Mutating a minibinder against a Sphingobacterium antibiotic biosynthesis monooxygenase

The starting design is a 91-residue minibinder: SSALFARYSALNGRRVFNLGEALLDSPEAESPNLYRAVIKRDGRPVQEDSIEARSVREFYRQVKEILSRYEGISDEQRRLLSRVFDRLARQ

Its target is an antibiotic biosynthesis monooxygenase from Sphingobacterium: MKIITRIWHGITKKEDADAYLNYLFDTGIKDYRSIKGNLSTKVLRRIDHDICHFMAITEWDSVNSIQEFAGETFEKARYYKEDKKYLLEFEEYVTHFETYVID

Structure prediction before any mutation:
Amino acid sequence: MKIITRIWHGITKKEDADAYLNYLFDTGIKDYRSIKGNLSTKVLRRIDHDICHFMAITEWDSVNSIQEFAGETFEKARYYKEDKKYLLEFEEYVTHFETYVID
Amino acid sequence: SSALFARYSALNGRRVFNLGEALLDSPEAESPNLYRAVIKRDGRPVQEDSIEARSVREFYRQVKEILSRYEGISDEQRRLLSRVFDRLARQ
């Protein structure tokens, strides 16, 4: 099975780190996990001085499954109503990778 | 295959920066070292600038210069974005 890894980055103020993490769980993370072809979802966070980095690392069984989340142009990042309240910068497009597991 | 893996690099970055009531749109590459930066308010261009840069560091130095001339951003937002740019310039 060829697994596709989709990676998103975002940056908030340090003070918004907890509020934005909760927002992600209520929006993007919830929607990722609702899709059958989503094989895993991880959210990473790193405080760096007065900003906080976020990454969403997701694995998918197909492009079609990603499109159920992100729409036909699946390379575009999907943003929710209040993302702009928190995010200092946005990725317009997110990166997709072929995934190889070495056993 | 190629359609699955859109190319994206830090120097040709596809990032939109939040200026509050406006956005600094993702600079559009016209050639390897030449970019067009657009500030949009309500989806409409209100400022356009050219960036000619040979490195990620020089690219973001010029973004900072563009924002130094833009009056529609708060001092707090400007300082936060300056830190974001400094971090991105070091990658």

The binder's first strand and preceding loop lie along the target, with R14, V16 and N18 making backbone hydrogen bonds to target E92, F90 and L88. Its third helix rests L80, L81 and V84 on a patch around target I11, I51 and L88, flanked by salt bridges. Its first helix touches target F74 and F97.

All structures and outcomes here come from computation, and none from experiment. Each mutant is made from the best design so far, the incumbent, and mutated positions always belong to the binder.

L80I changes a third-helix leucine lying against target K13 and L88. Swapped into the incumbent, it is predicted to impair binding. Isoleucine keeps both contacts, but binder L81 and V84 lose target L88. Branching near the backbone may disturb how the helix sits.

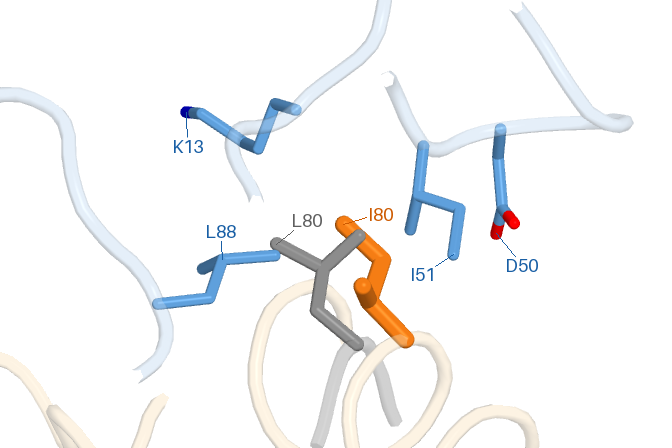
L80I, with the old side chain gray, the new one orange, and target K13, D50, I51 and L88 blue. These views use one predicted model apiece and draw its polar contacts as dashes; the description keeps to bonds found in a majority of the models.

R83T shortens a third-helix arginine that touches target H49 and forms a salt bridge with target D50. Carrying it, the binder forms a predicted interaction that roughly matches the incumbent's, so it is not kept. T83 and binder R87 now meet target I51, perhaps offsetting the lost bridge.

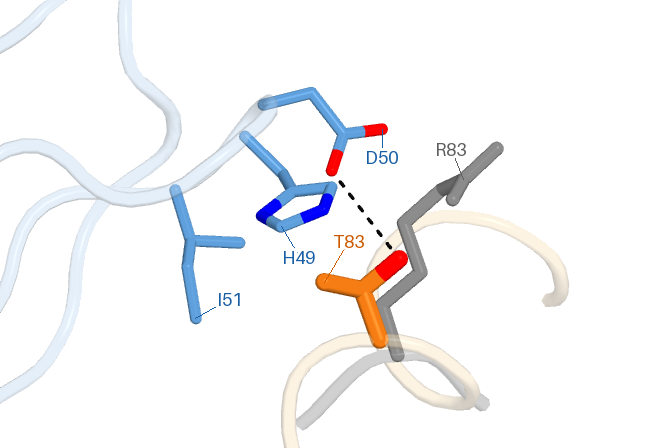
R83T beside target H49, D50 and I51.

L4V, V16M, N18E and L80W come together. The original residues touch, respectively, target F74, F90, the stretch from K84 to F90, and K13 with L88. This mutant is likely to bind far less avidly than the incumbent. It has no reliable placement on the target, and the loss cannot be assigned to one mutation.

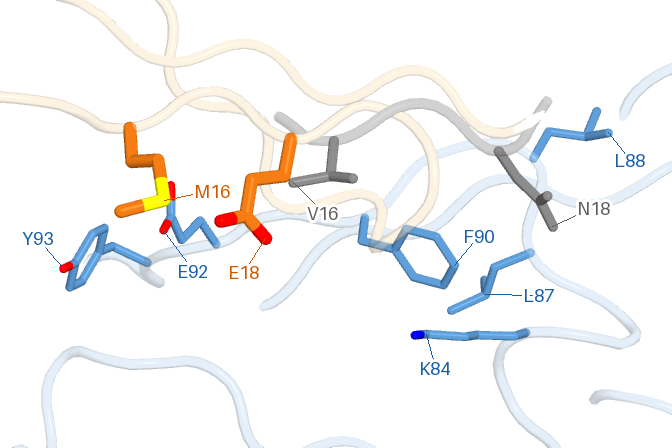
N18E and V16M laid onto the earlier pose, near target K84, L87, L88 and F90.

N18E alone replaces the first-strand asparagine that hydrogen-bonds to the backbone of target K84 and L87. In predicted binding, it is a large step backward, with no dependable pose. An amide can donate hydrogen bonds to backbone carbonyls and a carboxylate cannot, which probably explains this loss and could account for the previous one.

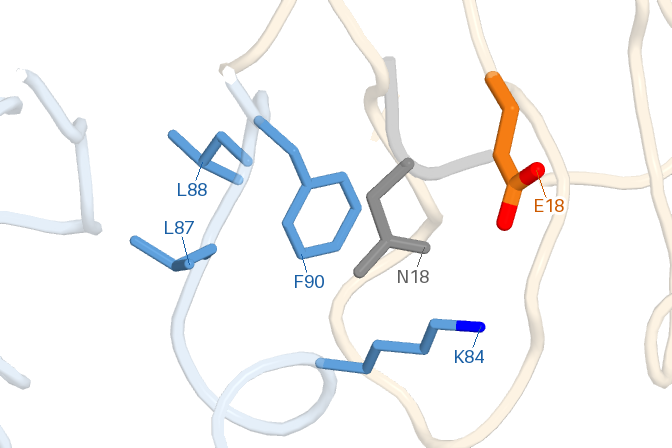
N18E laid onto the earlier pose, near target K84, L87, L88 and F90.

R14I alters the loop arginine that touches target Y93 and holds target E92 by both backbone and charge. In the incumbent, this change severely impairs modelled binding. The placement becomes uncertain; possibly a branched, nonpolar residue fits poorly in the loop leading into the paired strand.

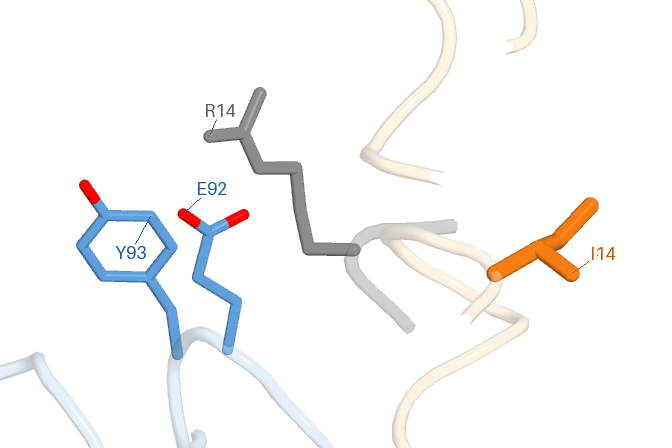
R14I laid onto the earlier pose, beside target E92 and Y93.

S2D, D49S, V84L and A89E include just one steady contact position, V84, which sits against target I11, I51 and L88. Carrying them, the binder is predicted to interact far more weakly, and it finds no convincing pose. Leucine might crowd the patch, but it is not tested alone.

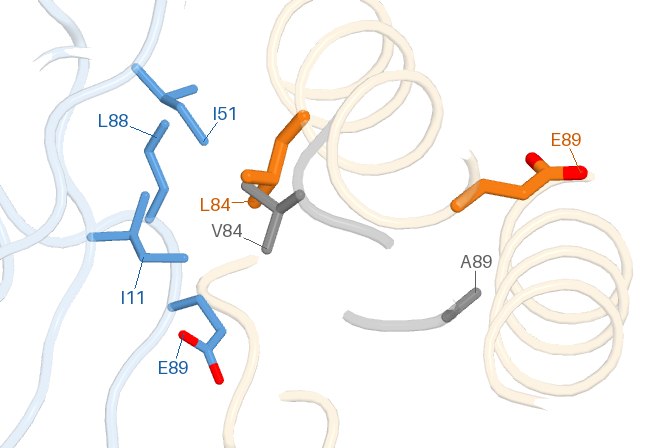
V84L and A89E with target I11, I51, L88 and E89.

F5P, I39L, L80I and V84L follow. Binder F5 touches target F97, L80 and V84 share target L88, and binder I39 has no steady partner. The mutant is expected to bind far less avidly. No trustworthy pose emerges. Proline may disrupt the first helix, and L80I is already unfavorable by itself.

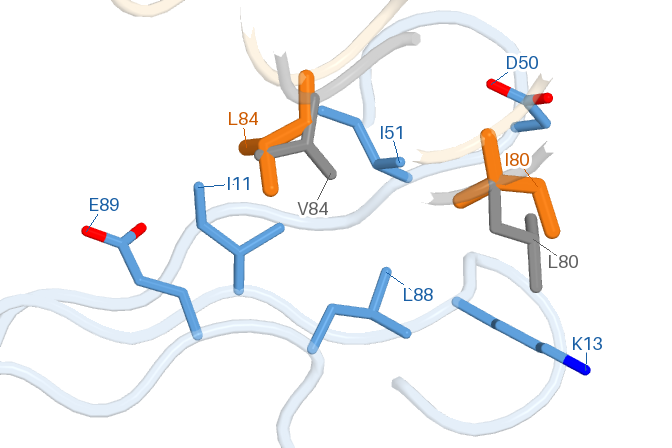
L80I and V84L with target I11, K13, I51 and L88.

S26F puts an aromatic ring in place of a loop serine that grazes target E92. In predicted binding, it is a large improvement, and it becomes the incumbent. F26 makes no lasting target contact, while binder R14 loses target Y93 and binder V84 loses target L88. The contacts do not explain the gain.

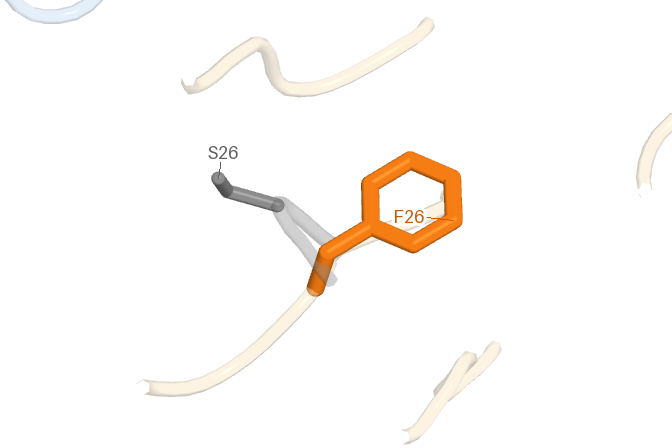
S26F with the old binder laid onto the new pose and no target residue close enough to draw.

R14K, S55T, R87L and L88Y span two loops and the third helix. R14 pairs with target E92, R87 touches target H53, binder L88 brushes target E89, and S55 has no steady partner. Swapped into the incumbent, they boost predicted binding, and all four are carried forward with S26F. K14 keeps the backbone bond without the salt bridge, and L87 makes only glancing contacts. Y88 lies against target E89 and hydrogen-bonds to it. A hydroxyl reaching that carboxylate is a plausible source of the gain, though no mutant isolates it.

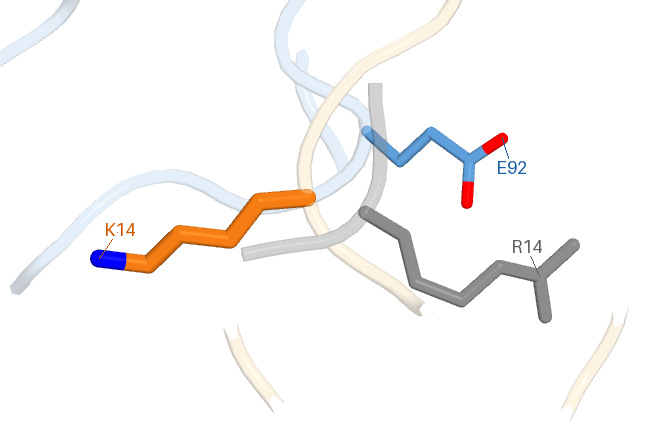
R14K beside target E92.

G13V, V16H, N18S and Y88H alter a glycine near target E92, the strand residues paired with target F90 and L88, and the tyrosine on target E89. Carrying them, the binder forms a far weaker modelled interaction than the incumbent. The strand pairing survives and H88 bonds to target E89, but S18 lacks the bonds to target K84 and L87. Binder L80 and L81 also leave target L88, and E76 loses its bridge to target K13. Serine may be too short, though the losses are widespread.

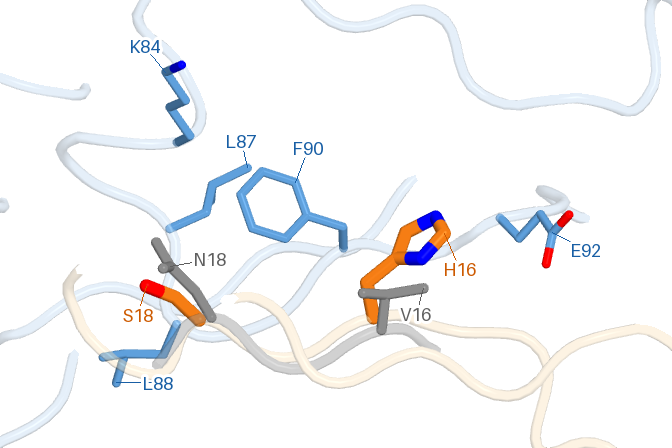
N18S and V16H with target K84, L87, L88, F90 and E92.

L80F enlarges the leucine now nestled among target K13, D50 and L88. The mutant is likely to bind far less avidly than the incumbent. Phenylalanine touches the same residues, so the contacts offer no explanation. Taken with L80I, the result suggests a site that suits leucine's shape.

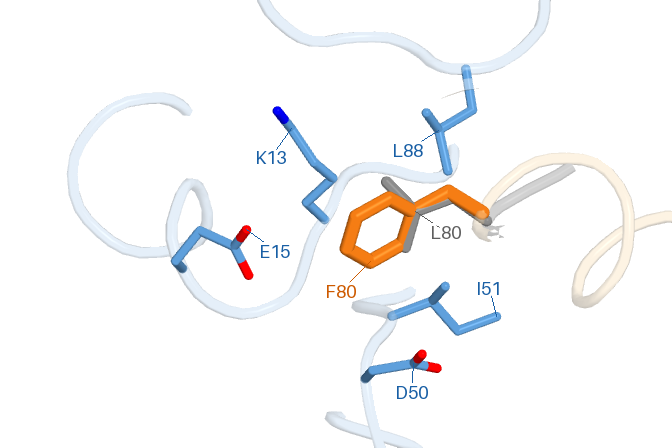
L80F among target K13, E15, D50 and L88.

K14H, R15E, N18W and Q77F come next. K14 bonds to target E92, R15 forms a salt bridge with target E89, N18 holds the target backbone, and Q77 skims target L88. For predicted binding, this is a large setback, leaving no credible pose. Repulsion between binder E15 and target E89 may add to the loss of the asparagine amide.

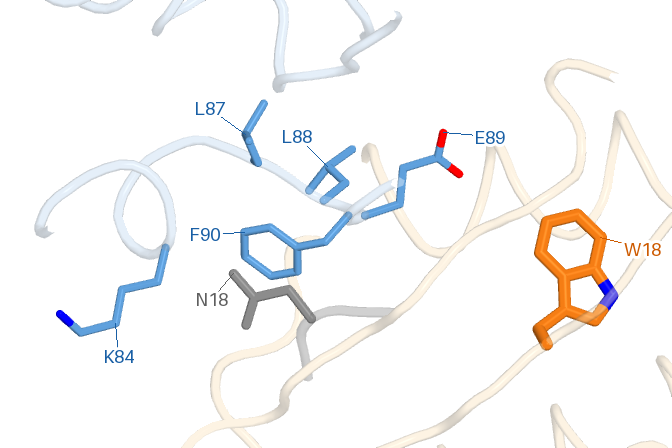
N18W laid onto the earlier pose, near target K84, L87, L88, E89 and F90.

R83L replaces an arginine that now bridges to target D48 and D50, hydrogen-bonds to target H49 and touches target I51. Swapped in, it leaves predicted binding essentially unchanged and is not kept. Leucine only grazes target D50 and I51, while binder R7 gains a salt bridge to target E75. As with R83T, the arginine's bridges seem dispensable, perhaps because water competes for them.

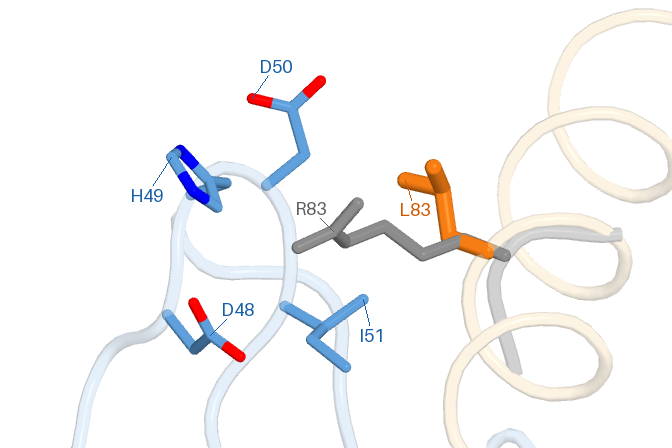
R83L beside target D48, H49, D50 and I51.

V16M, N18Y, E76Q and R83Y change the strand residues paired with target F90 and L88, plus helix residues bridging to target K13, D48 and D50. With them, the computed interaction is far weaker than the incumbent's. Backbone pairing persists and Y83 hydrogen-bonds to target D48 and H49, but those salt bridges disappear. Y18 rests against target K84 and L87 without bonding to them, which again suggests that the asparagine matters.

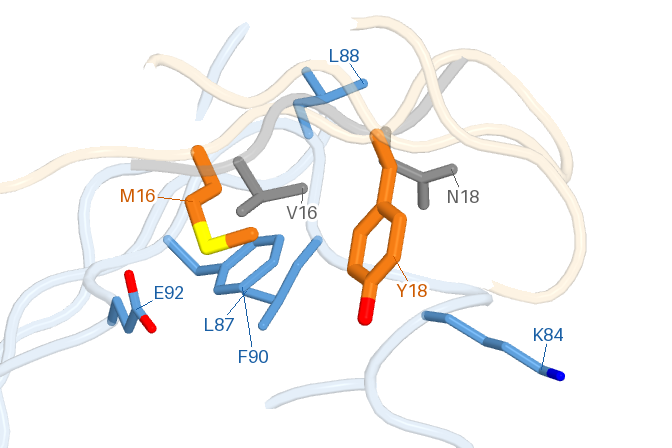
N18Y and V16M with target K84, L87, L88, F90 and E92.

G13V alone adds a side chain at the end of the first helix, where glycine lightly touches target E92. The mutant is expected to bind far less avidly. The pose shifts, and V13 brushes target Y93. Glycine may permit a backbone turn or close approach that valine cannot.

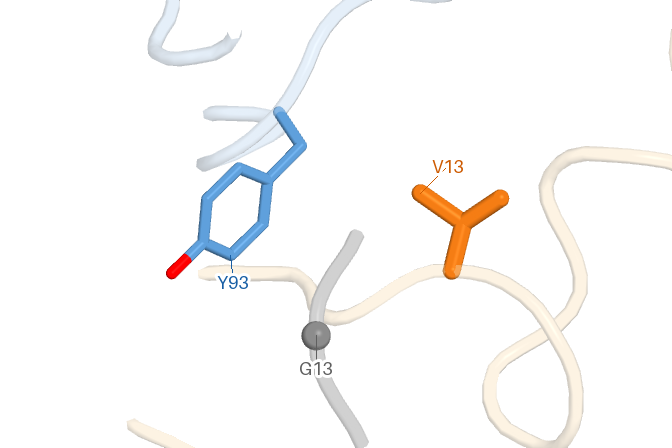
G13V near target Y93, with the old binder laid onto the new pose.

K14R, S68A, V84I and L87D are combined. K14 bonds to target E92, S68 has no steady partner, V84 touches target I11, and binder L87 grazes target D48, I51 and H53. In predicted binding, the set is a step backward. R14 does not regain its salt bridge, I84 adds contact with target L88, and D87 lands near target D48. Repulsion between those aspartates is a plausible cause, though not an isolated one.

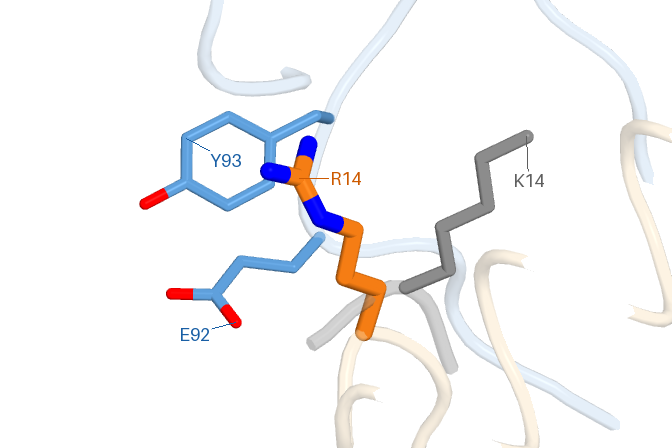
K14R beside target E92 and Y93.

The best design overall carries R14K, S26F, S55T, R87L and L88Y, and is predicted to bind far better than the start: SSALFARYSALNGKRVFNLGEALLDFPEAESPNLYRAVIKRDGRPVQEDSIEARTVREFYRQVKEILSRYEGISDEQRRLLSRVFDLYARQ

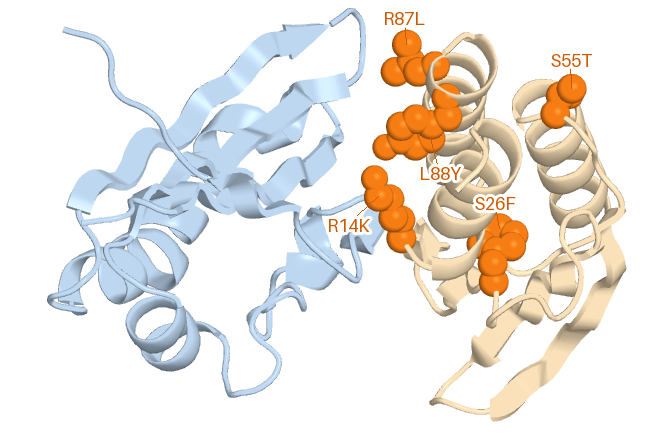
The whole final complex, with the target pale blue, the binder pale orange and the mutated side chains as orange spheres.

The predictions favor a binder that pairs its backbone with target L88, F90 and E92 and uses asparagine at position 18 to reach the backbone of target K84 and L87. Leading into that strand, they favor glycine at 13 and lysine or arginine at 14. On the third helix they favor leucine at 80, with L81 and V84 completing the nonpolar face, while position 83 tolerates threonine or leucine. Binder R15 and Y88 offer a positive charge and a hydroxyl to target E89, though neither is tested alone. Phenylalanine at 26 is strongly favored for reasons the contacts leave open.

The predictions disfavor valine at 13, isoleucine at 14, glutamate at 18, and isoleucine or phenylalanine at 80. Combined mutants also argue, less firmly, against other replacements at 18, larger residues at 16 or 84, and acidic side chains facing target D48 or E89.